Designing a nanobody against the delta subunit of 2-oxoglutarate ferredoxin oxidoreductase

The delta subunit of 2-oxoglutarate ferredoxin oxidoreductase offers a binder a site of mixed chemistry: small and oily residues, a polar glutamine, a positively charged lysine, and a strand whose backbone is open to hydrogen bonding. A binder must satisfy the polar groups while filling the oily spots between them. Every structure and outcome below was computed, not measured in a laboratory, so whether any of these designs truly binds is unknown.

The binder is a nanobody, a single antibody domain that binds mainly through three loops, CDR1 to CDR3. Both chains are numbered sequentially from their first residue.

Target sequence: MKKVVFDTERCKGCKLCTTVCPKGIIKIADEINSHGYKPAEVIDQDACISCGQCAQMCPDVVISLYK
Starting binder sequence: QVQLVESGGGLVQAGDSLRLSCAASGRILSTYNMAWFRQAPGKEREFVAAIHKSGAIRYYADSVRGRFTISKDNAKNTVNLRMNSLKSEDTAIYYCAALRRLDYDWDYVEEDVAYWGQGTQVTVSS

The two are predicted to dock like this:
Amino acid sequence: MKKVVFDTERCKGCKLCTTVCPKGIIKIADEINSHGYKPAEVIDQDACISCGQCAQMCPDVVISLYK
Amino acid sequence: QVQLVESGGGLVQAGDSLRLSCAASGRILSTYNMAWFRQAPGKEREFVAAIHKSGAIRYYADSVRGRFTISKDNAKNTVNLRMNSLKSEDTAIYYCAALRRLDYDWDYVEEDVAYWGQGTQVTVSS
């Protein structure tokens, strides 16, 4: 069950979220979305602590958290 | 004086969508994190969704994963809950709440609620 979900079609790949994750589990995907951007993705859902730091940094508000 | 007033509830069929709004007085939305709770008949009131006062951090209960979206409209001073793909188990009174805190280690207990709305009924028939 994913603790943190990115709306990959709205993500523009700005990378801000990767800089603030305390677990270092966010990377930029290799594939582009339908809008031509390489979106962020979570590489280890189990390590997520649901802290919301990535969501706070996201200028496009594409991140949802689950608890 | 603090006021939270919910609207948008009603009777719908399973699979339908509804949009709830919570009109907040004064500076509630800039001061407090906001949430929706619900209480089904015969059950304890439970957490549904929360939004940080910044508008960026959003938390959801697993029971509404992928179906509900919380948002703020600062121009209208409202917090909204869009509910898609409604199920009969979503039948409840939905309450808007202003939270004292919203951290990753909060456990959605009612002690963290500073103010409650009066609630709006949502009924989903199958």

In the starting model, CDR2 did most of the work. The binder's S54 hydrogen-bonded to the target's Q56, and I57 lay against the target's G52, A55 and Q56. R58 hydrogen-bonded to S64 and to the backbone of I63, while its own backbone paired with L65. Y59 hydrogen-bonded to the backbone of S50 and covered S50, L65 and K67. Beside CDR2, the framework residues Y60 and R65 reached S64, Y66, M1 and K2. From CDR3, Y104 touched S50 and C51. This design was the first lead.

Round 1 tried S54->T in CDR2. The edit was predicted to be a loss for binding. S54 had hydrogen-bonded to the target's Q56, but the model of T54 was too uncertain to show whether that bond survived. Threonine keeps the hydroxyl and adds a methyl group, so the extra bulk may have fitted poorly. The starting design remained the current lead.

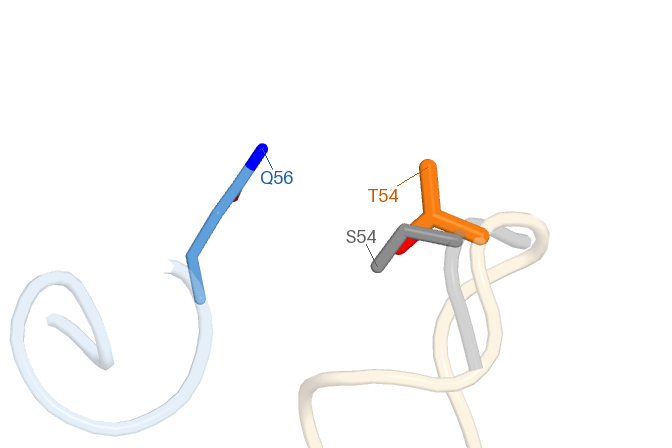
Close-up of S54->T near the target's Q56, with the old side chain in gray, the new one in orange and the target's residues in blue. In every panel, a dashed line is a polar contact in that particular model; only those that persist from model to model count as bonds in the text.

Round 2 combined G55->S, I57->K and R58->F, all in CDR2. Predicted binding to the target was diminished by the set. G55 had made only light contact with the target's V61, whereas I57 and R58 were both well engaged. The variant's pose was unreliable, so its new contacts cannot be read. The set put a charge where an oily side chain had been and removed arginine's hydrogen-bonding group, a plausible reason for the loss, though the three effects cannot be separated. The lead did not change.

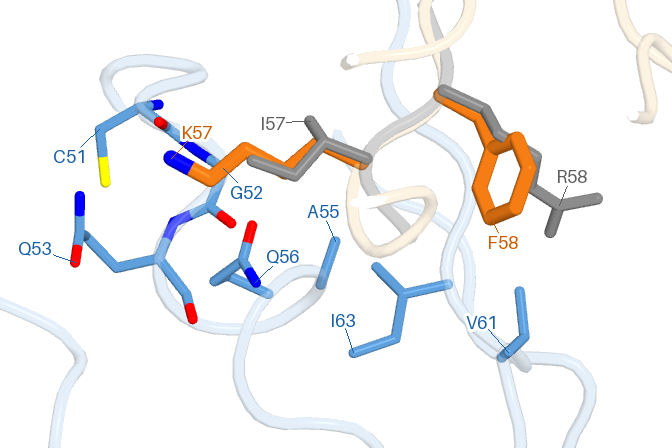
Close-up of I57->K and R58->F, laid onto the earlier design's pose, near the target's G52, A55, Q56, V61 and I63.

Round 3 paired N33->D in CDR1 with A56->K in CDR2. Computationally, the binder carrying both edits bound far more favorably than the current lead. Position 33 had no steady contact with the target before or after. A56 had lightly brushed A55, Q56, V61 and I63, while K56 settled against Q56. Lysine's longer side chain may simply offer more to hold, but the pairing leaves the share of each edit open. This variant became the current lead.

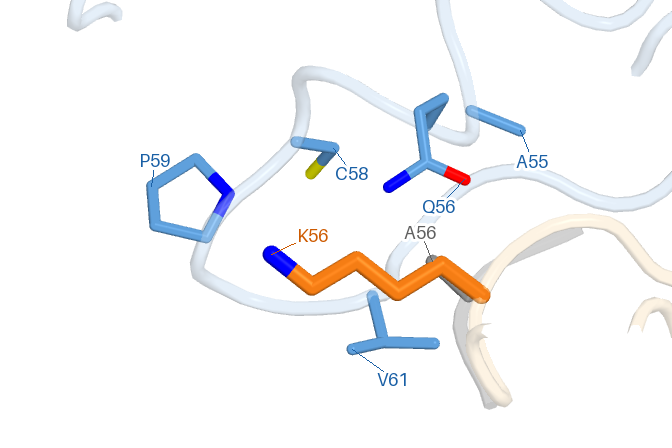
Close-up of A56->K near the target's A55, Q56, C58, P59 and V61.

Round 4 combined S54->N and Y59->I, both in CDR2. Under these edits, the predicted affinity moved sharply downward. N54 kept the hydrogen bond to the target's Q56. I59 touched only L65, losing Y59's hydrogen bond to the backbone of S50 and its contacts with S50 and K67. Nearby, Y104 lost its contact with S50 and its backbone hydrogen bond to K67, although F47 gained contact with K67. Isoleucine has neither a ring nor a hydroxyl, which probably mattered here. The lead from round 3 stood.

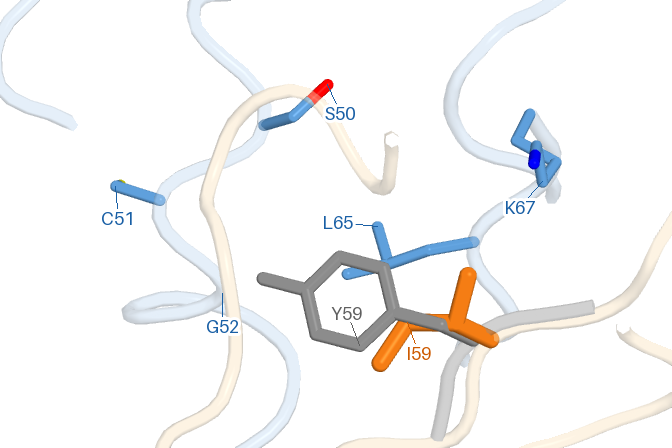
Close-up of Y59->I near the target's S50, C51, G52, L65 and K67.

Round 5 paired I28->T in CDR1 with K56->A in CDR2. Together they were predicted to disfavor complex formation. Position 28 had no steady contact with the target in either version. At position 56, the lysine's hold on the target's Q56 gave way to alanine's faint touches on A55, Q56, V61 and I63. The result fits the idea that the longer side chain is useful, without proving it, since two edits changed. The lead was kept.

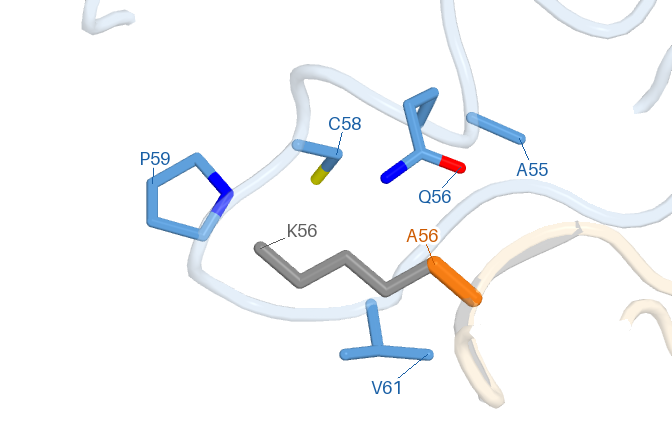
Close-up of K56->A near the target's A55, Q56, C58, P59 and V61.

Round 6 tested H52->N in CDR2. Computed for this edit: tighter binding to the target. H52 had only grazed the target's Q56, while N52 formed a hydrogen bond with it, and the neighboring K56 gained contact with V61. Asparagine's amide is a natural partner for glutamine's, which may explain the gain. With a single edit, the predicted improvement belongs to this change. H52->N was carried forward in the new lead.

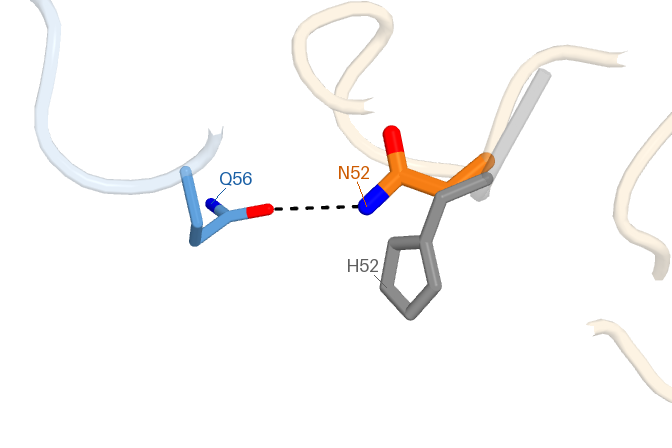
Close-up of H52->N near the target's Q56.

Round 7 combined K56->Y in CDR2 with D105->W in CDR3. The pair was predicted to be a large loss for binding. K56 had touched Q56 and V61 and hydrogen-bonded to the backbone of C58. Y56 touched all three residues but lost that hydrogen bond. D105's slight contact with K67 vanished, as did R58's hydrogen bond to the backbone of V61. New contacts from D62 to M1 and from Y104 to I49 did not compensate. Losing lysine's charged, flexible chain may have hurt, but D105->W could also have contributed. The lead was unchanged.

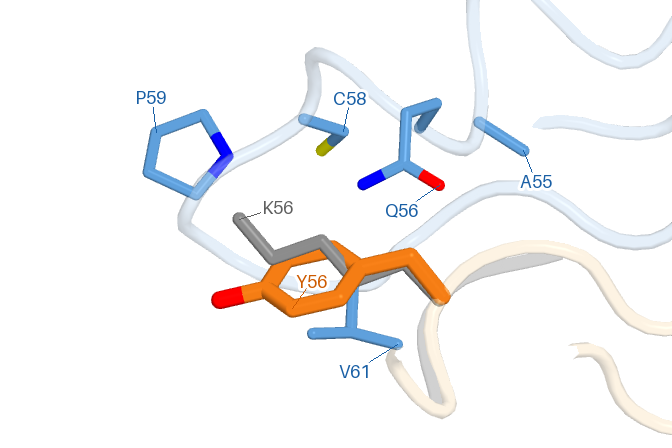
Close-up of K56->Y near the target's A55, Q56, C58, P59 and V61.

Round 8 combined R58->Y and Y59->V in CDR2 with W106->E in CDR3. Predicted binding to the target was greatly diminished by the set. In the lead, R58 hydrogen-bonded to S64 and to the backbone of V61 and I63, Y59 held S50, L65 and K67, and W106 made a backbone hydrogen bond to K67. The variant gave no trustworthy pose. Tyrosine lacks arginine's charge and valine lacks tyrosine's ring and hydroxyl, so poorer chemistry at both CDR2 positions is a likely factor, but no single edit can be blamed. The lead stayed in place.

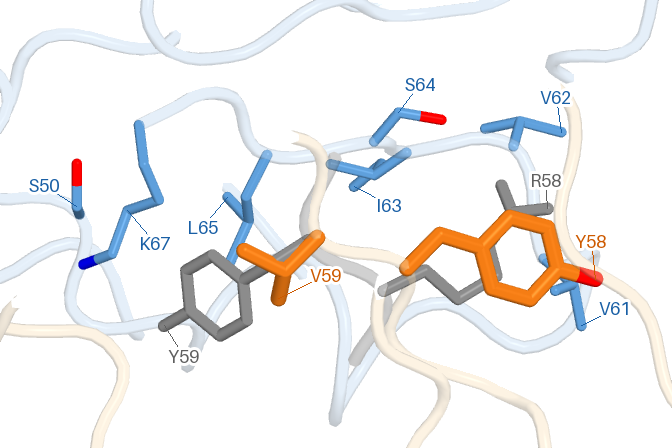
Close-up of R58->Y and Y59->V near the target's S50, V61, I63, S64, L65 and K67.

Round 9 combined I28->T in CDR1, I57->V in CDR2 and Y108->D in CDR3. Computationally, the binder carrying all three bound favorably compared with the current lead. T28, like I28, had no steady contact. V57 kept the contacts with G52 and Q56 and added A55. Y108 had rested against K67, but D108 did not, while Y104 gained I49 and W106 gained K67. The contacts do not settle which edit helped. All three were carried forward in the new lead.

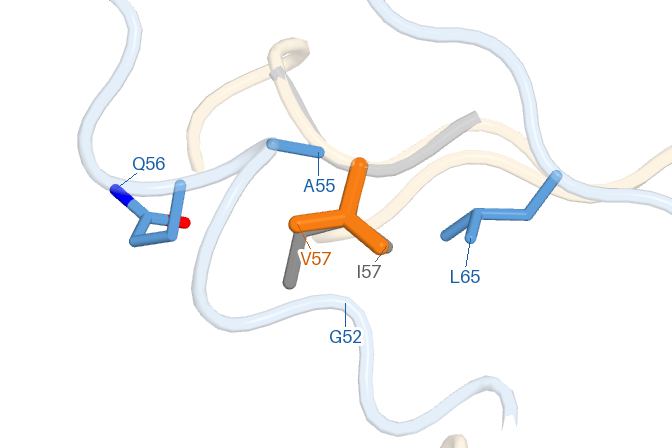
Close-up of I57->V near the target's G52, A55, Q56 and L65.

Round 10 paired K56->A with V57->I, both in CDR2. Under these edits, the predicted affinity moved downward. A56 still touched the target's Q56 but lost V61, and I57 kept G52 and Q56 but lost A55. Alanine's short side chain offers less surface than lysine's, a likely part of the loss, though the round alone cannot divide it between the edits. The lead from round 9 held.

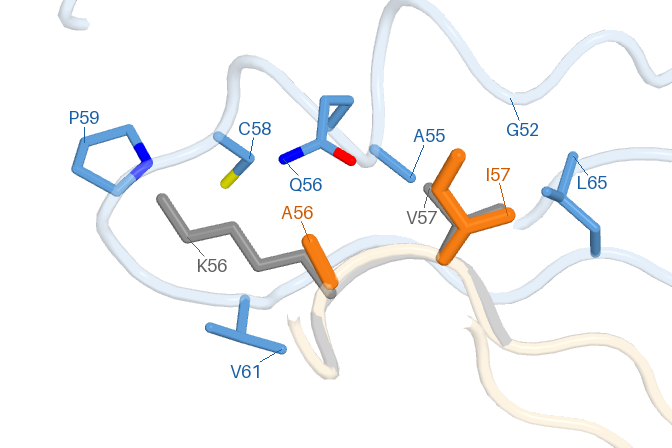
Close-up of K56->A and V57->I near the target's G52, A55, Q56, C58, P59 and V61.

Round 11 paired V57->I in CDR2 with W106->F in CDR3. Together they were predicted to leave complex formation essentially unaffected. I57 again lost contact with A55 while keeping G52 and Q56, and F106 touched K67 just as W106 had. Both edits preserved the type of side chain, oily for oily and aromatic for aromatic, which may be why little changed. The lead was retained.

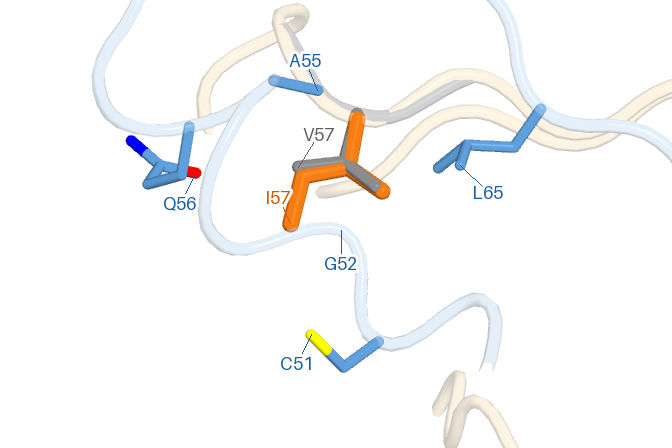
Close-up of V57->I near the target's C51, G52, A55, Q56 and L65.

Round 12 tested V57->T in CDR2. Computed for this edit: much weaker binding to the target. The binder shifted in the model, and T57 touched only A55. N52 and S54 lost their hydrogen bonds to Q56, and K56 lost its contact there. In exchange, K56 gained hydrogen bonds to P59 and I63, and R58 gained contact with V62. Threonine is close to valine in size but carries a polar hydroxyl, so polarity probably suits this oily spot badly. The lead did not move.

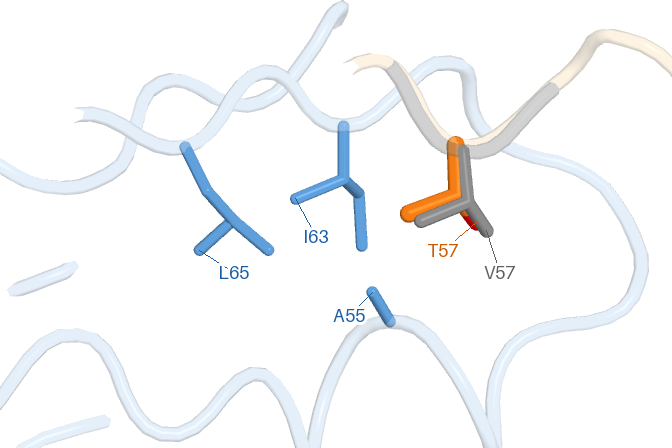
Close-up of V57->T, with the old binder laid onto the new pose, near the target's A55, I63 and L65.

Round 13 paired V57->L with R58->K, both in CDR2. The pair was predicted to be a large loss for binding. L57 kept G52 and Q56 but not A55. K58 kept only the backbone pairing with L65, losing the side chain's hydrogen bonds to S64 and to the backbone of V61 and I63. The hydrogen bonds from N52 and S54 to Q56 disappeared too, as did Y104's backbone bond to K67. Lysine keeps the positive charge but has fewer hydrogen-bonding groups than arginine, so charge alone may not suffice. The lead survived.

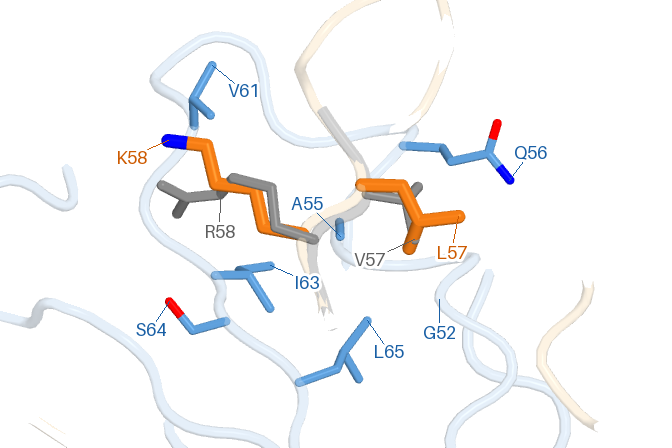
Close-up of V57->L and R58->K near the target's G52, A55, Q56, V61, I63, S64 and L65.

Round 14 combined K56->N and R58->I in CDR2 with D105->Q in CDR3. Predicted binding to the target was greatly diminished by the set. N56 hydrogen-bonded to the backbone of Q56 and still touched V61. I58 retained only its backbone pairing with L65. Q105 lost D105's slight contact with K67, S54 lost its bond to Q56, and V57 lost G52. Isoleucine cannot replace arginine's side-chain hydrogen bonds, a probable contributor among three edits. The lead was not replaced.

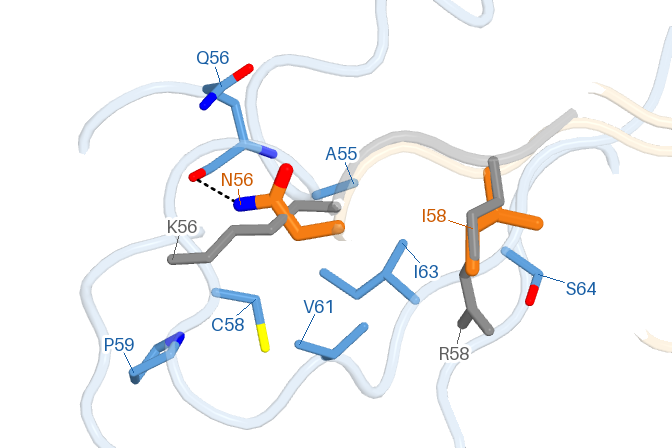
Close-up of K56->N and R58->I near the target's A55, Q56, C58, V61, I63 and S64.

Round 15 tested Y59->H in CDR2. Computationally, the binder carrying this edit bound far less favorably than the current lead. H59 touched only L65, giving up the hydrogen bond to the backbone of S50 and the contacts with S50 and K67. Y104 lost I49, S50 and its backbone bond to K67, though W106 gained a backbone bond there. Histidine is aromatic but smaller than tyrosine and lacks its hydroxyl, which may explain the loss. The lead persisted.

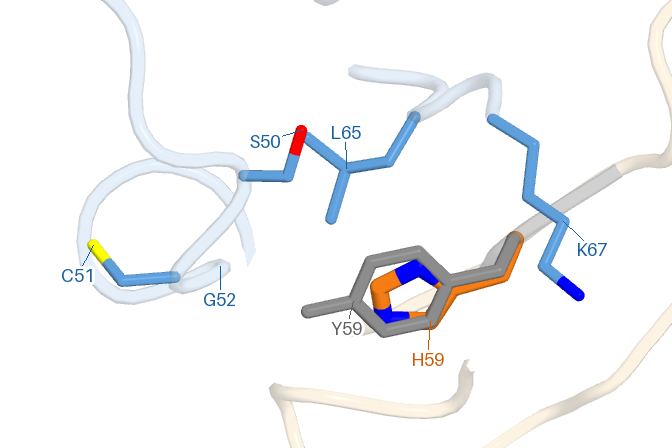
Close-up of Y59->H near the target's S50, C51, G52, L65 and K67.

Round 16 tested Y59->G at the same position. Under this edit, the predicted affinity moved sharply downward. Glycine has no side chain to replace Y59's hydrogen bond to S50 or its cover over S50, L65 and K67, which is the likely reason. The variant's pose was too uncertain to show what remained. The lead was kept again.

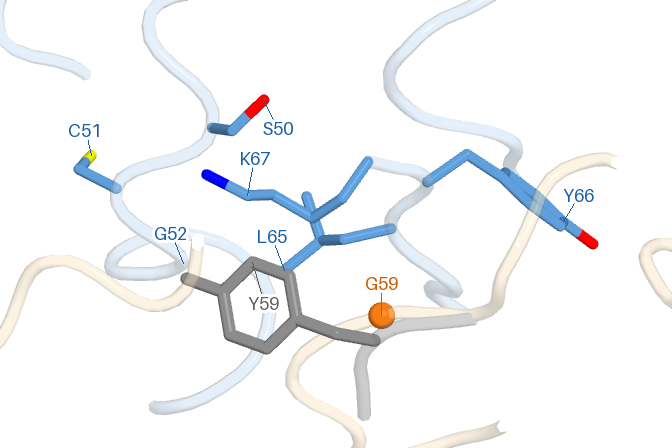
Close-up of Y59->G, laid onto the earlier design's pose, near the target's S50, L65, Y66 and K67.

Round 17 paired R58->S in CDR2 with D105->L in CDR3. Together they were predicted to strongly disfavor complex formation. S58 kept the backbone pairing with L65 but none of arginine's side-chain hydrogen bonds to V61, I63 and S64. L105 lost the slight contact with K67. Serine is probably too short to do arginine's work, though D105->L may have added to the loss. The lead was not displaced.

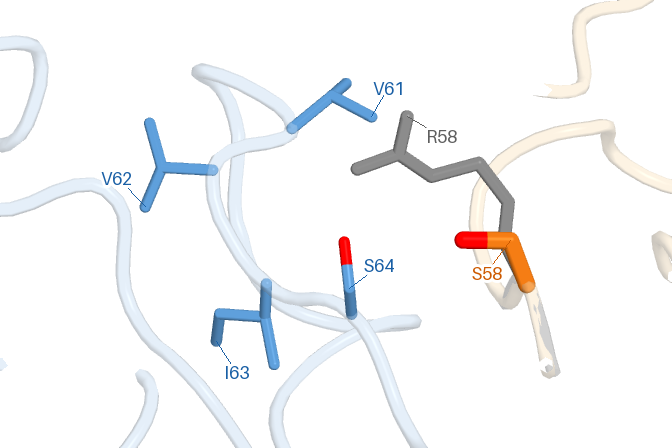
Close-up of R58->S near the target's V61, V62, I63 and S64.

The best design overall was therefore the lead from round 9, predicted to bind far better than the start. It carries I28->T, N33->D, H52->N, A56->K, I57->V and Y108->D.

Final binder sequence: QVQLVESGGGLVQAGDSLRLSCAASGRTLSTYDMAWFRQAPGKEREFVAAINKSGKVRYYADSVRGRFTISKDNAKNTVNLRMNSLKSEDTAIYYCAALRRLDYDWDDVEEDVAYWGQGTQVTVSS

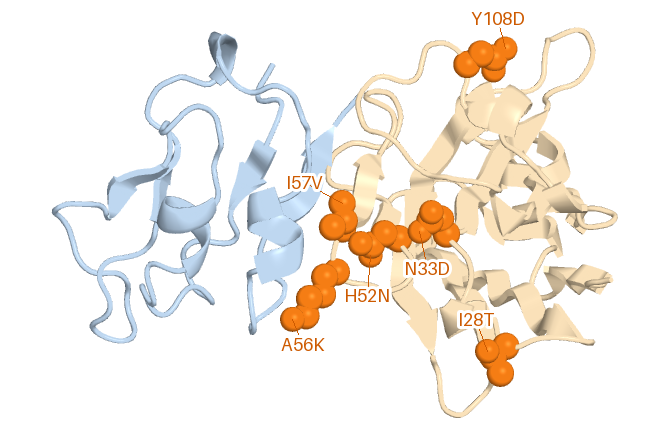
The whole final complex, with the target in pale blue, the binder in pale orange and the side chains that differ from the start shown as orange spheres.

For this target, the predictions favor a CDR2 that matches each part of the site with its own chemistry. Position 59 has the clearest case: they favor tyrosine, whose ring and hydroxyl serve S50, L65 and K67, and both histidine and glycine alone brought large predicted losses. Position 58 favors arginine for its hydrogen bonds to V61, I63 and S64. Every replacement there came with a loss, but always alongside other edits, so that lesson is strong rather than isolated.

Around the target's Q56, the predictions favor asparagine at 52 and serine at 54, with threonine at 54 disfavored. A long, charged lysine at 56 appears useful, although it was never tested alone. Position 57 wants an oily side chain: valine and isoleucine both look acceptable, threonine should be avoided, and leucine remains unclear because it was tried only with a change at 58. In CDR3, an aromatic residue at 106 seems suitable beside K67, while the value of D105 is unresolved. Y60, R65 and Y104 also contact the target in the model, but none was edited, so their importance is only suggested by those contacts.